# Antibody variants against a Rhodospirillales antibiotic biosynthesis monooxygenase

Target sequence: MSHRAIVFRAECKPEFRADFIARAQRHAAVVRSEPGCIRCDVLVPVEDGNVIFLYELFDDEAALKAHSEMPYMPGWREDIAPMVITRDATFTIVTND

Starting Fv, each chain numbered sequentially: VH: QVQLVQSGAEVKKPGASVKVSCKAFGYTFTPYLIHWVRQAPGQGLEWVGWIYPDIDLANYAQKFQGRVTMTRDTSISTAYMELSRLRSDDTAVYYCARFDSHDLAFDIWGQGTMVTVSS VL: DIQMTQSPSSVSASVGDRVTIACRASESVLDFLNWYQQRPGKAPQLLIYAANKLYSGVPSRFSGSGSGTDFTLTINSLQPEDFATYYCQQGYSKYATFGGGTKLEIK

This is the structural model for those sequences.
């Protein structure tokens, strides 16, 4: 089965950039405890900017589904909503794993 | 009153298995992770793993991989931890604890279950 | 795994004293650090979560501080019920880990 990845992109309100990064790091820590999570990274652009990414890699489609059902997902979405201008999640299949 | 009530003490021989139960009262069982933590006599706390009852998903400490299985029965709001191929250094009090996804901490603990492994 | 080191391993103090307990992580755990109290023969109980947030019902004489790798639990004006063992715990990594504990004994 191919690995599944989420490429999450958030454009943060400037005054919430640091708060978003901190909250995302706490979220990523909990996600990494999932048995089907290979990695969960919080990424900042090399250049200054308010667009922050998460790269989330899971064993397979079942692991991704389990992730979507975890009890901390609603709190994550609710907490970041006031911090961002836009957010987007792209669901991908890894082709070279 | 929110509480976790565990099964009674167990005495086992080396090589046997033990299954400890943890019954939840006073809250909705399935949306909270249940963690298991043990404490050998006179020693500190050691994390064993967690189960998420809603989807029957578990994560185990590397030390216990292959010897521990965590399960649940949602119809009676009960989580279980089974440890196999017991050895004397598995002698400990085994606790279950609820993980609160808001505080990210173990907010409710069971009373503990003493498991003694002796020949 | 992230190693959690507590110091001291034990401390003797009197009712009314101020006690400070240290916890150090082998790598940053941000503010993902909790403190528990365990009285003899009892289960642990949550005191502090997110490094410095007081759990509901915990007396204000308890406080937590720190971030990253270095954390402190402070107990002001010790009471008889505070003589117990205290554990820090990180929830940052895939595998939760506890400090070795600090036993607070009556002098």
């Amino acid at each position: 089965m191919s690995h599944r990845a989420i490429v999450f992109r958030a454009e943060c309100k400037p005054e919430f950039r640091a708060d978003f990064i901190a909250r995302a790091q706490r979220h990523a820590a909990v996600v990494r405890s999932e048995p089907g999570c290979i990695r969960c990274d919080v990424l900042v652009p090399v250049e200054d900017g308010n667009v922050i990414f998460l790269y989330e890699l899971f064993d397979d489609e079942a692991a991704l589904k389990a992730h979507s059902e975890m009890p901390y997902m609603p709190g994550w979405r609710e907490d970041i909503a006031p911090m961002v201008i836009t957010r987007d999640a792209t669901f991908t299949i890894v082709t070279n794993d | 009153q929110v509480q976790l009530v565990q099964s009674g003490a167990e005495v086992k021989k080396p090589g046997a298995s033990v299954k400890v139960s943890c019954k939840a009262f006073g809250y909705t069982f399935t949306p909270y992770l249940i963690h298991w933590v043990r404490q050998a006599p006179g020693q500190g706390l050691e994390w064993v793993g967690w189960i998420y009852p809603d989807i029957d998903l578990a994560n185990y400490a590397q030390k216990f991989q292959g010897r521990v299985t965590m399960t649940r029965d949602t119809s009676i709001s009960t989580a279980y931890m089974e440890l196999s191929r017991l050895r004397s250094d598995d002698t400990a009090v085994y606790y279950c604890a609820r993980f609160d996804s808001h505080d990210l901490a173990f907010d409710i603990w069971g009373q503990g279950t003493m498991v003694t492994v002796s020949s | 795994d992230i190693q959690m080191t507590q110091s001291p391993s034990s401390v003797s103090a009197s009712v009314g004293d101020r006690v400070t307990i240290a916890c150090r992580a082998s790598e940053s755990v941000l503010d993902f650090l909790n403190w528990y109290q365990q009285r003899p023969g009892k289960a642990p109980q949550l005191l502090i979560y997110a490094a410095n947030k007081l759990y509901s019902g915990v007396p204000s004489r308890f406080s937590g501080s720190g971030s990253g790798t270095d954390f402190t639990l402070t107990i002001n004006s010790l009471q008889p019920e505070d003589f117990a063992t205290y554990y820090c715990q990180q929830g940052y990594s895939k595998y939760a880990t506890f400090g070795g504990g600090t036993k607070l004994e009556i002098k």

All structures and binding effects described here are inferred by computation, not observed in experiments.

## Design 1: light-chain Lys94 to Arg

Light-chain Lys94, in CDR-L3, rests against target Arg32 and Ser33. With Arg, predicted affinity is far lower than for the starting design. No reliable binding pose emerges. Since the charge is unchanged, the broader guanidinium group may be the difficulty.

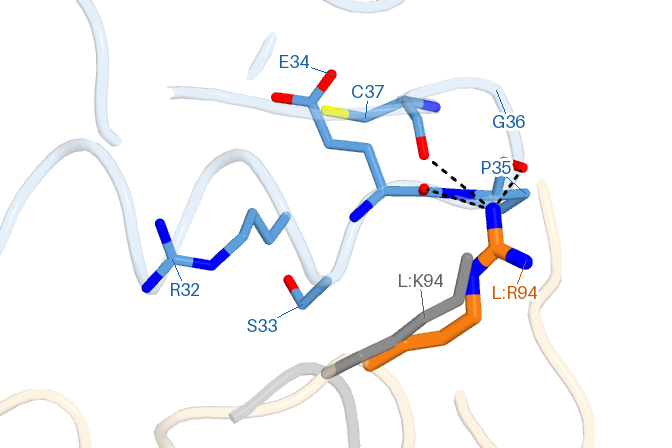
Light-chain Lys94 to Arg near target Arg32 and Ser33, with the old side chain gray, the new one orange and target residues blue. Dashes in these pictures mark polar contacts in a single prediction; only those that persist from model to model count as bonds in the text.

## Design 2: heavy-chain Leu57 to Lys, light-chain Asp31 to Gln

Heavy-chain Leu57 (CDR-H2) contacts target Pro35 and Met70, while light-chain Asp31 (CDR-L1) grazes target Arg26. The pair greatly underperforms the start in silico, and its placement is uncertain. A charge on a nonpolar patch, or the loss of an acid near arginine, could be responsible.

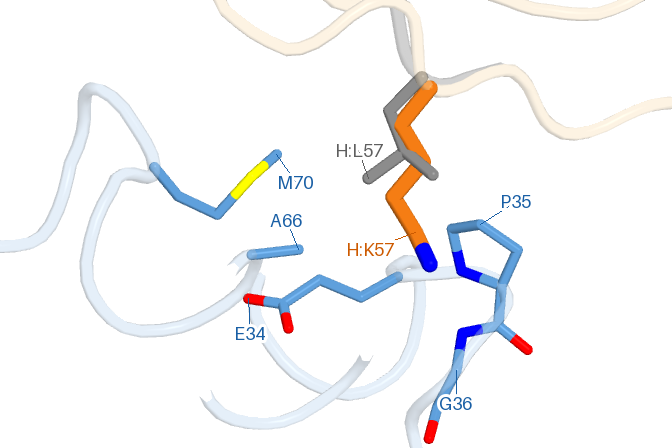
Heavy-chain Leu57 to Lys, overlaid on the earlier pose, near target Pro35 and Met70.

## Design 3: heavy-chain Tyr52 to Met, light-chain Phe32 to Tyr

Heavy-chain Tyr52 (CDR-H2) hydrogen-bonds to the target's Glu69 backbone and lies against its Met70 and Pro71. Light-chain Phe32 (CDR-L1) touches target Ala29. The predicted effect is strongly negative, leaving no dependable pose. Met cannot reproduce the hydroxyl's bond, and the new light-chain hydroxyl may fit poorly.

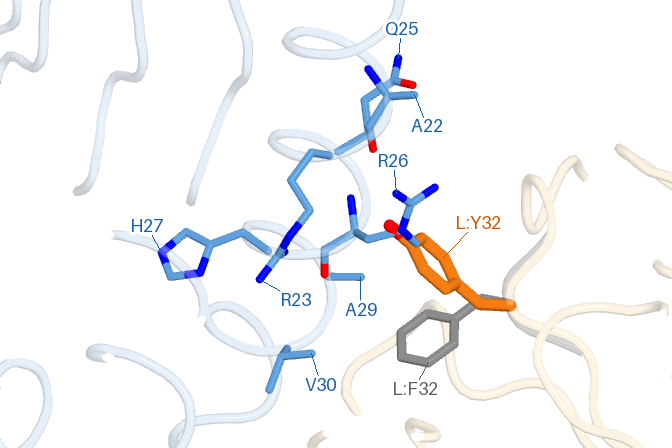
Light-chain Phe32 to Tyr, overlaid on the earlier pose, near target Arg26, Ala29 and Val30.

## Design 4: heavy-chain Asp54 to Gly

Heavy-chain Asp54 (CDR-H2) makes no lasting target contact. Gly outperforms the start in silico, giving a new best design so far. It makes no steady contact either, but heavy-chain His102 now meets target Gly75 and hydrogen-bonds to target Asp79, while light-chain Lys94 loses its packing against target Arg32. The benefit is probably indirect, perhaps through an easier loop turn.

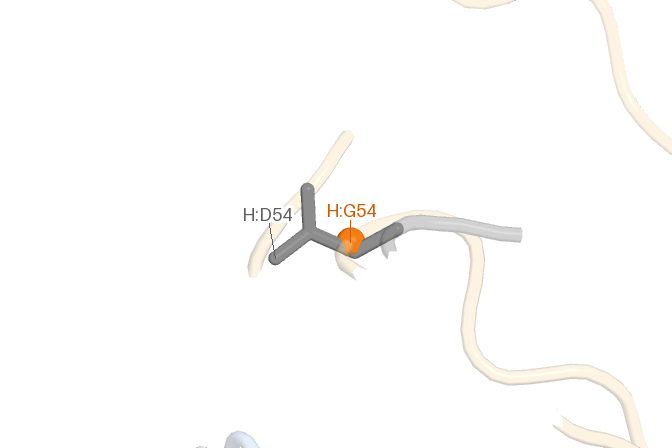
Heavy-chain Asp54 to Gly, with no target residue close enough to draw.

## Design 5: heavy-chain Leu104 to Ile

In the best design so far, heavy-chain Leu104 (CDR-H3) sits against target Arg26 and Val30. Ile is predicted to diminish binding sharply. It keeps both neighbors, and the light chain gains contacts, but heavy-chain Leu57 loses target Met70 and heavy-chain His102 loses target Gly75 and Asp79. Branching nearer the backbone may alter how the heavy chain settles.

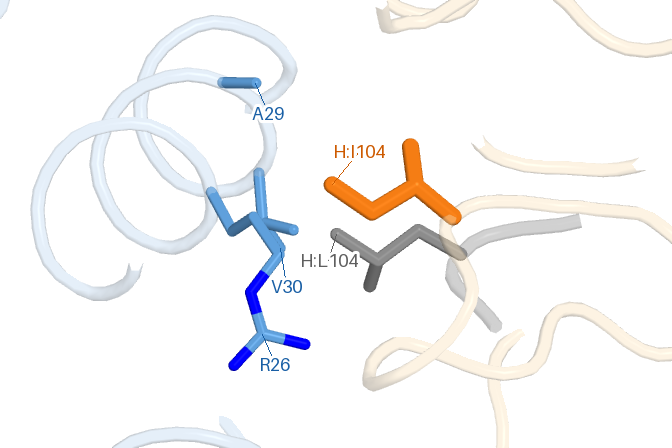
Heavy-chain Leu104 to Ile near target Arg26 and Val30, with the old binder overlaid on the new pose.

## Design 6: heavy-chain Leu104 to Tyr

An aromatic side chain replaces the same leucine beside target Arg26 and Val30. Predicted affinity is much lower, and the complex has no well-defined arrangement. The site seems to suit leucine's shape better than a long, rigid phenol.

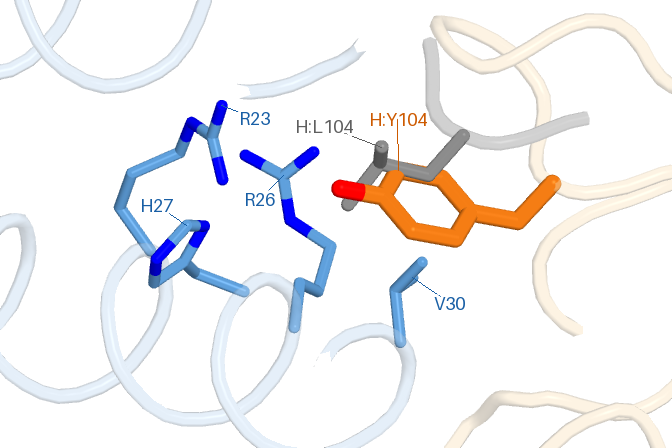
Heavy-chain Leu104 to Tyr among target Arg23, Arg26, His27 and Val30.

## Design 7: heavy-chain Ala58 to Thr, light-chain Asp31 to Ile

Heavy-chain Ala58 (CDR-H2) brushes target Pro35, and light-chain Asp31 forms a salt bridge with target Arg26 in the best design so far. In silico, this design underperforms badly and cannot be placed reliably. Losing the salt bridge is a plausible cause, though Thr may contribute.

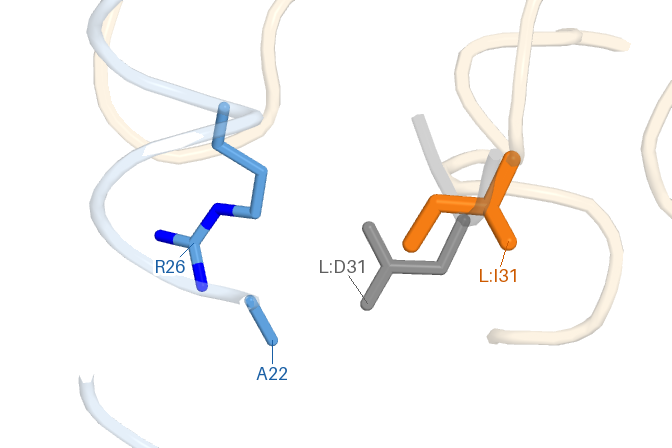
Light-chain Asp31 to Ile near target Ala22 and Arg26.

## Design 8: heavy-chain Leu57 to Ile and His102 to Leu

Heavy-chain Leu57 covers target Pro35 and Met70. Heavy-chain His102 (CDR-H3) touches target Gly75 and hydrogen-bonds to target Glu78 and Asp79. Together the edits have a large negative predicted effect, with no trustworthy pose. Leucine's side chain cannot hydrogen-bond to the acids, which may explain part of it.

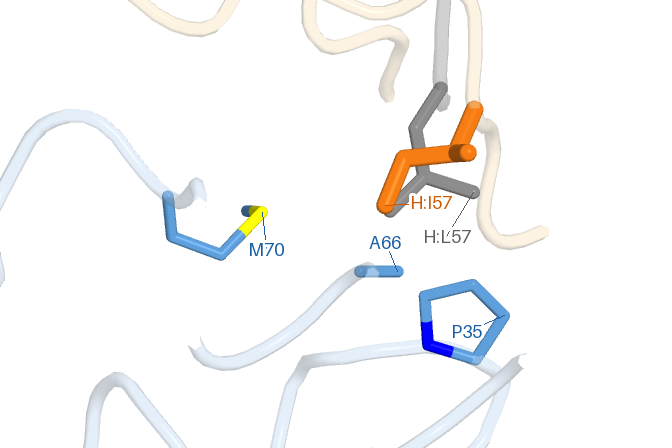
Heavy-chain Leu57 to Ile beside target Pro35, Ala66 and Met70.

## Design 9: light-chain Tyr92 to Met and Lys94 to Trp

Both CDR-L3 residues make only glancing contact, Tyr92 with target Ala29 and Arg32, and Lys94 with target Arg32 through Pro35. The edits are predicted to diminish binding severely. The pose is unresolved, possibly because the bulky indole fits poorly, though the faint original contacts explain little.

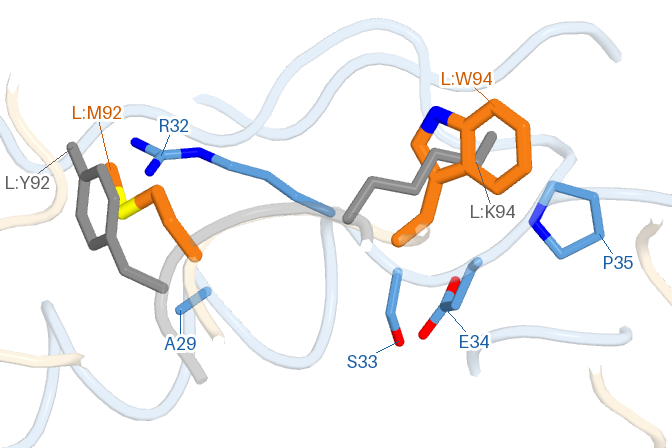
Light-chain Tyr92 to Met and Lys94 to Trp near target Ala29, Arg32 and Pro35.

## Design 10: heavy-chain Leu104 to Ala, light-chain Tyr92 to Asp

Heavy-chain Leu104 presses against target Arg26 and Val30, while light-chain Tyr92 skims target Ala29 and Arg32. Predicted affinity comes out far lower, without a convincing pose. Ala probably leaves a nonpolar gap, but its effect cannot be separated from that of Asp.

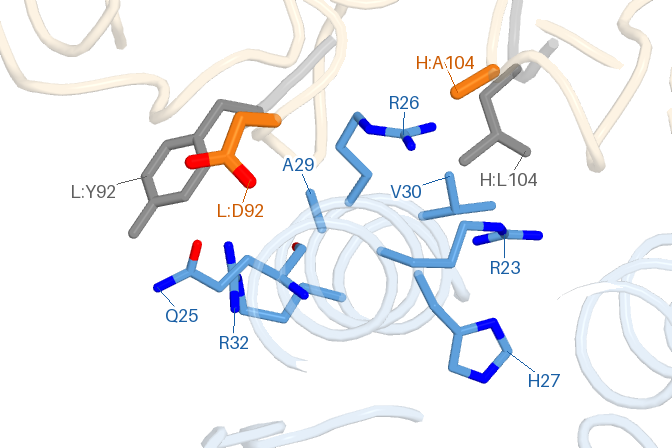
Heavy-chain Leu104 to Ala and light-chain Tyr92 to Asp, overlaid on the earlier pose, near target Arg26, Val30 and Arg32.

## Design 11: heavy-chain His102 to Arg

Heavy-chain His102 lies against target Gly75 and bonds to target Glu78 and Asp79. Arg underperforms by a wide margin in silico. It forms salt bridges with both acids but approaches target Arg23, and heavy-chain Ile55 loses target Ala66 and Glu69. Charge repulsion and lost packing may outweigh the bridges.

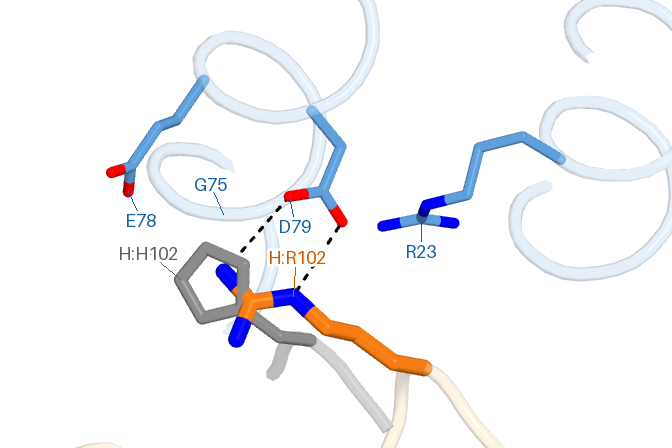
Heavy-chain His102 to Arg among target Arg23, Gly75, Glu78 and Asp79.

## Design 12: heavy-chain Leu57 to Ser

Heavy-chain Leu57, over target Pro35 and Met70, now changes alone. The predicted effect is strongly negative. Ser hardly reaches either residue, and heavy-chain His102 loses target Gly75 and Asp79. A small polar side chain apparently cannot cover this hydrophobic patch.

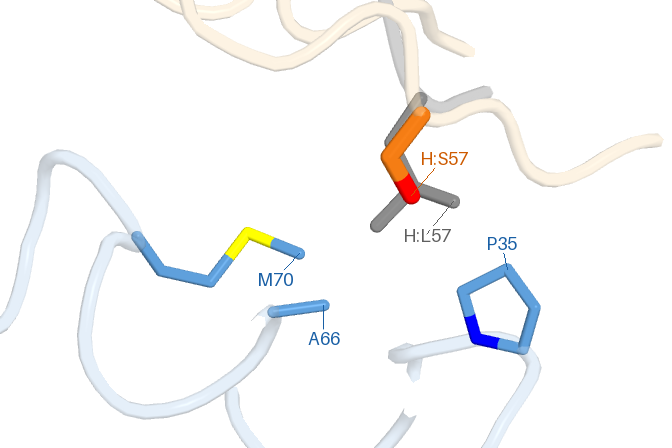
Heavy-chain Leu57 to Ser beside target Pro35, Ala66 and Met70.

## Design 13: heavy-chain Ala58 to Gln, light-chain Tyr55 to His

Heavy-chain Ala58 just reaches target Pro35, and light-chain Tyr55 (CDR-L2) has no persistent target contact. The pair is predicted to boost binding greatly and joins heavy-chain Gly54 in the best design so far. Gln still only grazes target Pro35 and His finds no steady partner, so the contacts do not explain the gain.

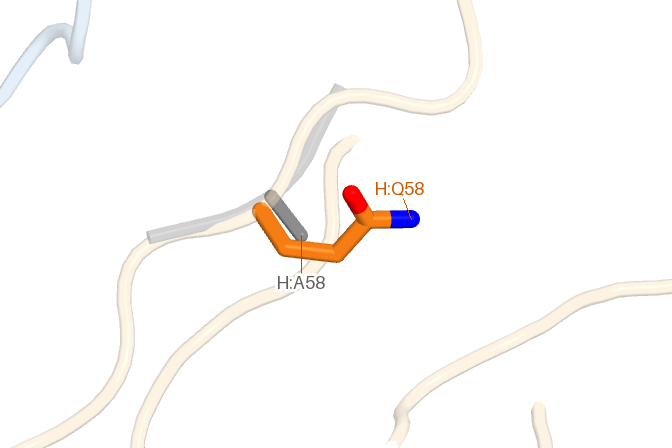
Heavy-chain Ala58 to Gln, with no target residue near enough to show.

## Design 14: light-chain Gly91 to Ile and Tyr92 to Leu

Both CDR-L3 residues lightly touch target Ala29, and Tyr92 also brushes target Arg32. Against design 13, predicted affinity is far lower, and no clear pose forms. A branched, nonpolar residue at light-chain position 91 might distort the loop, though neither edit is tested alone.

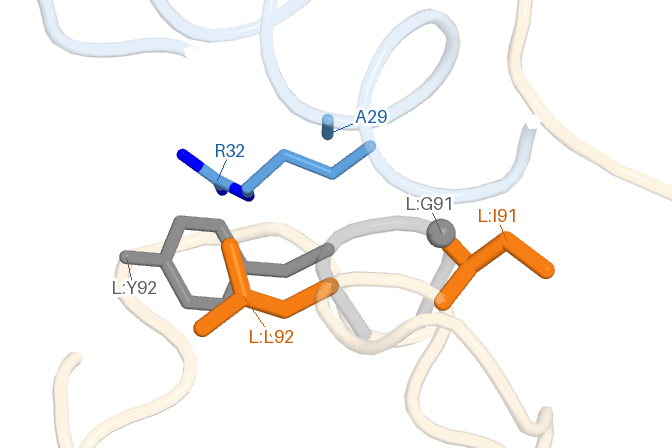
Light-chain Gly91 to Ile and Tyr92 to Leu near target Ala29 and Arg32.

## Design 15: heavy-chain Trp50 to Ala and Ser101 to Leu

Heavy-chain Trp50 (CDR-H2) contacts target Ser33 and Met70, and heavy-chain Ser101 (CDR-H3) meets target Tyr72. The design underperforms heavily in silico. Ala holds no steady contact, Leu reaches target Val30 and Tyr72, and the binder shifts, breaking the bond from heavy-chain Tyr52 to target Glu69. Either the missing indole or the added bulk could drive the movement.

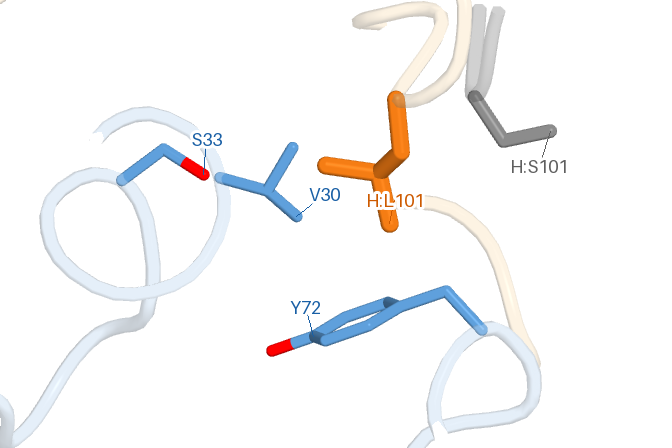
Heavy-chain Ser101 to Leu near target Val30, Ser33 and Tyr72, with the old binder overlaid on the new pose.

## Design 16: light-chain Ala50 to Tyr

Light-chain Ala50 (CDR-L2) sits against target Arg26. Tyr is predicted to diminish binding greatly. That contact survives, but heavy-chain Leu33 loses target Tyr72 and heavy-chain His102 loses target Glu78. The ring may act as a wedge, loosening the interface elsewhere.

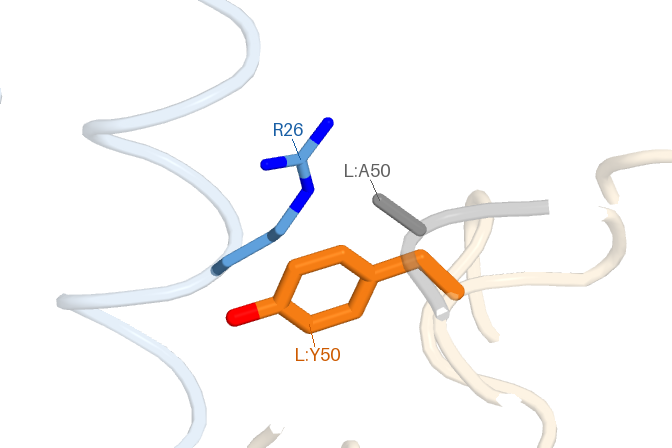
Light-chain Ala50 to Tyr beside target Arg26.

## Design 17: heavy-chain Pro31 to Ser, light-chain Gly91 to Gln

Heavy-chain Pro31 (CDR-H1) grazes target Pro71, as light-chain Gly91 does target Ala29. The predicted effect is strongly positive, and both edits enter the best design so far. Their own contacts stay marginal, but the heavy-chain Ser101 backbone gains a hydrogen bond to target Arg23. Either edit might subtly reposition the loops.

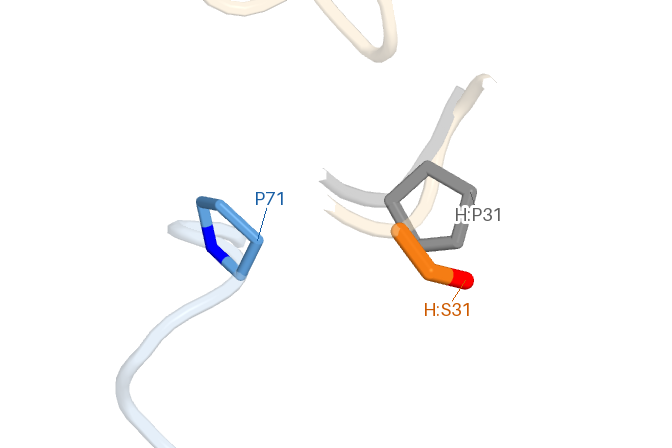
Heavy-chain Pro31 to Ser beside target Pro71.

## Design 18: heavy-chain Ser101 to Asn, light-chain Tyr92 to Leu

Heavy-chain Ser101 touches target Tyr72 and bonds to target Arg23, while light-chain Tyr92 skims target Ala29 and Arg32. Predicted affinity is essentially unchanged from design 17, and neither edit is kept. Asn contacts target Pro71 and Tyr72, trading the Arg23 bond for one to the Tyr72 backbone. Leu remains peripheral, and heavy-chain Tyr52 loses its bond to target Glu69. Gains and losses may cancel.

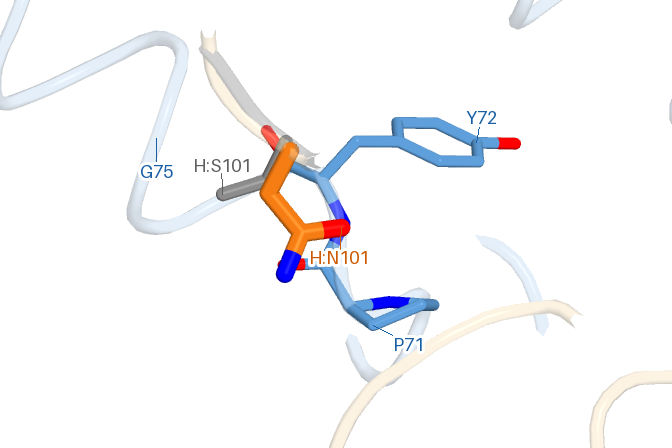
Heavy-chain Ser101 to Asn near target Pro71, Tyr72 and Gly75.

## The final design

Design 17 is the overall best, far outperforming the start in silico with a confidently predicted interface. It carries heavy-chain Pro31 to Ser, Asp54 to Gly and Ala58 to Gln, plus light-chain Tyr55 to His and Gly91 to Gln.

Final sequence: VH: QVQLVQSGAEVKKPGASVKVSCKAFGYTFTSYLIHWVRQAPGQGLEWVGWIYPGIDLQNYAQKFQGRVTMTRDTSISTAYMELSRLRSDDTAVYYCARFDSHDLAFDIWGQGTMVTVSS VL: DIQMTQSPSSVSASVGDRVTIACRASESVLDFLNWYQQRPGKAPQLLIYAANKLHSGVPSRFSGSGSGTDFTLTINSLQPEDFATYYCQQQYSKYATFGGGTKLEIK

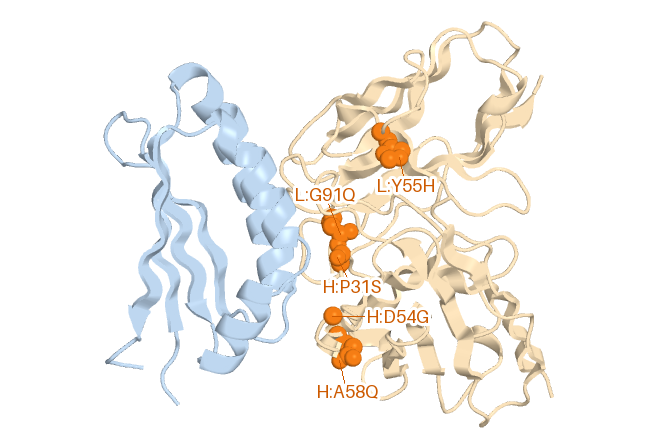
The whole final complex, with the target pale blue, the binder pale orange and side chains that differ from the start as orange spheres.

## What this target wants from a binder

The predictions favor hydrophobic and aromatic cover for target Pro35, Ala66, Met70 and Pro71, supplied by heavy-chain Leu33, Trp50, Tyr52, Ile55 and Leu57. Around target Arg26 and Val30, they favor leucine at heavy-chain 104, with an acid at light-chain 31, Phe at light-chain 32 and a small residue at light-chain 50. Heavy-chain His102 suits target Glu78 and Asp79, and heavy-chain 101 accepts a compact polar residue.

They disfavor reshaping heavy-chain Leu104, shrinking heavy-chain Leu57, enlarging light-chain Ala50, and placing Arg at heavy-chain 102 or light-chain 94. Predicted gains come instead from Gly or polar residues at positions with little or no target contact, mostly in pairs whose individual contributions remain unknown.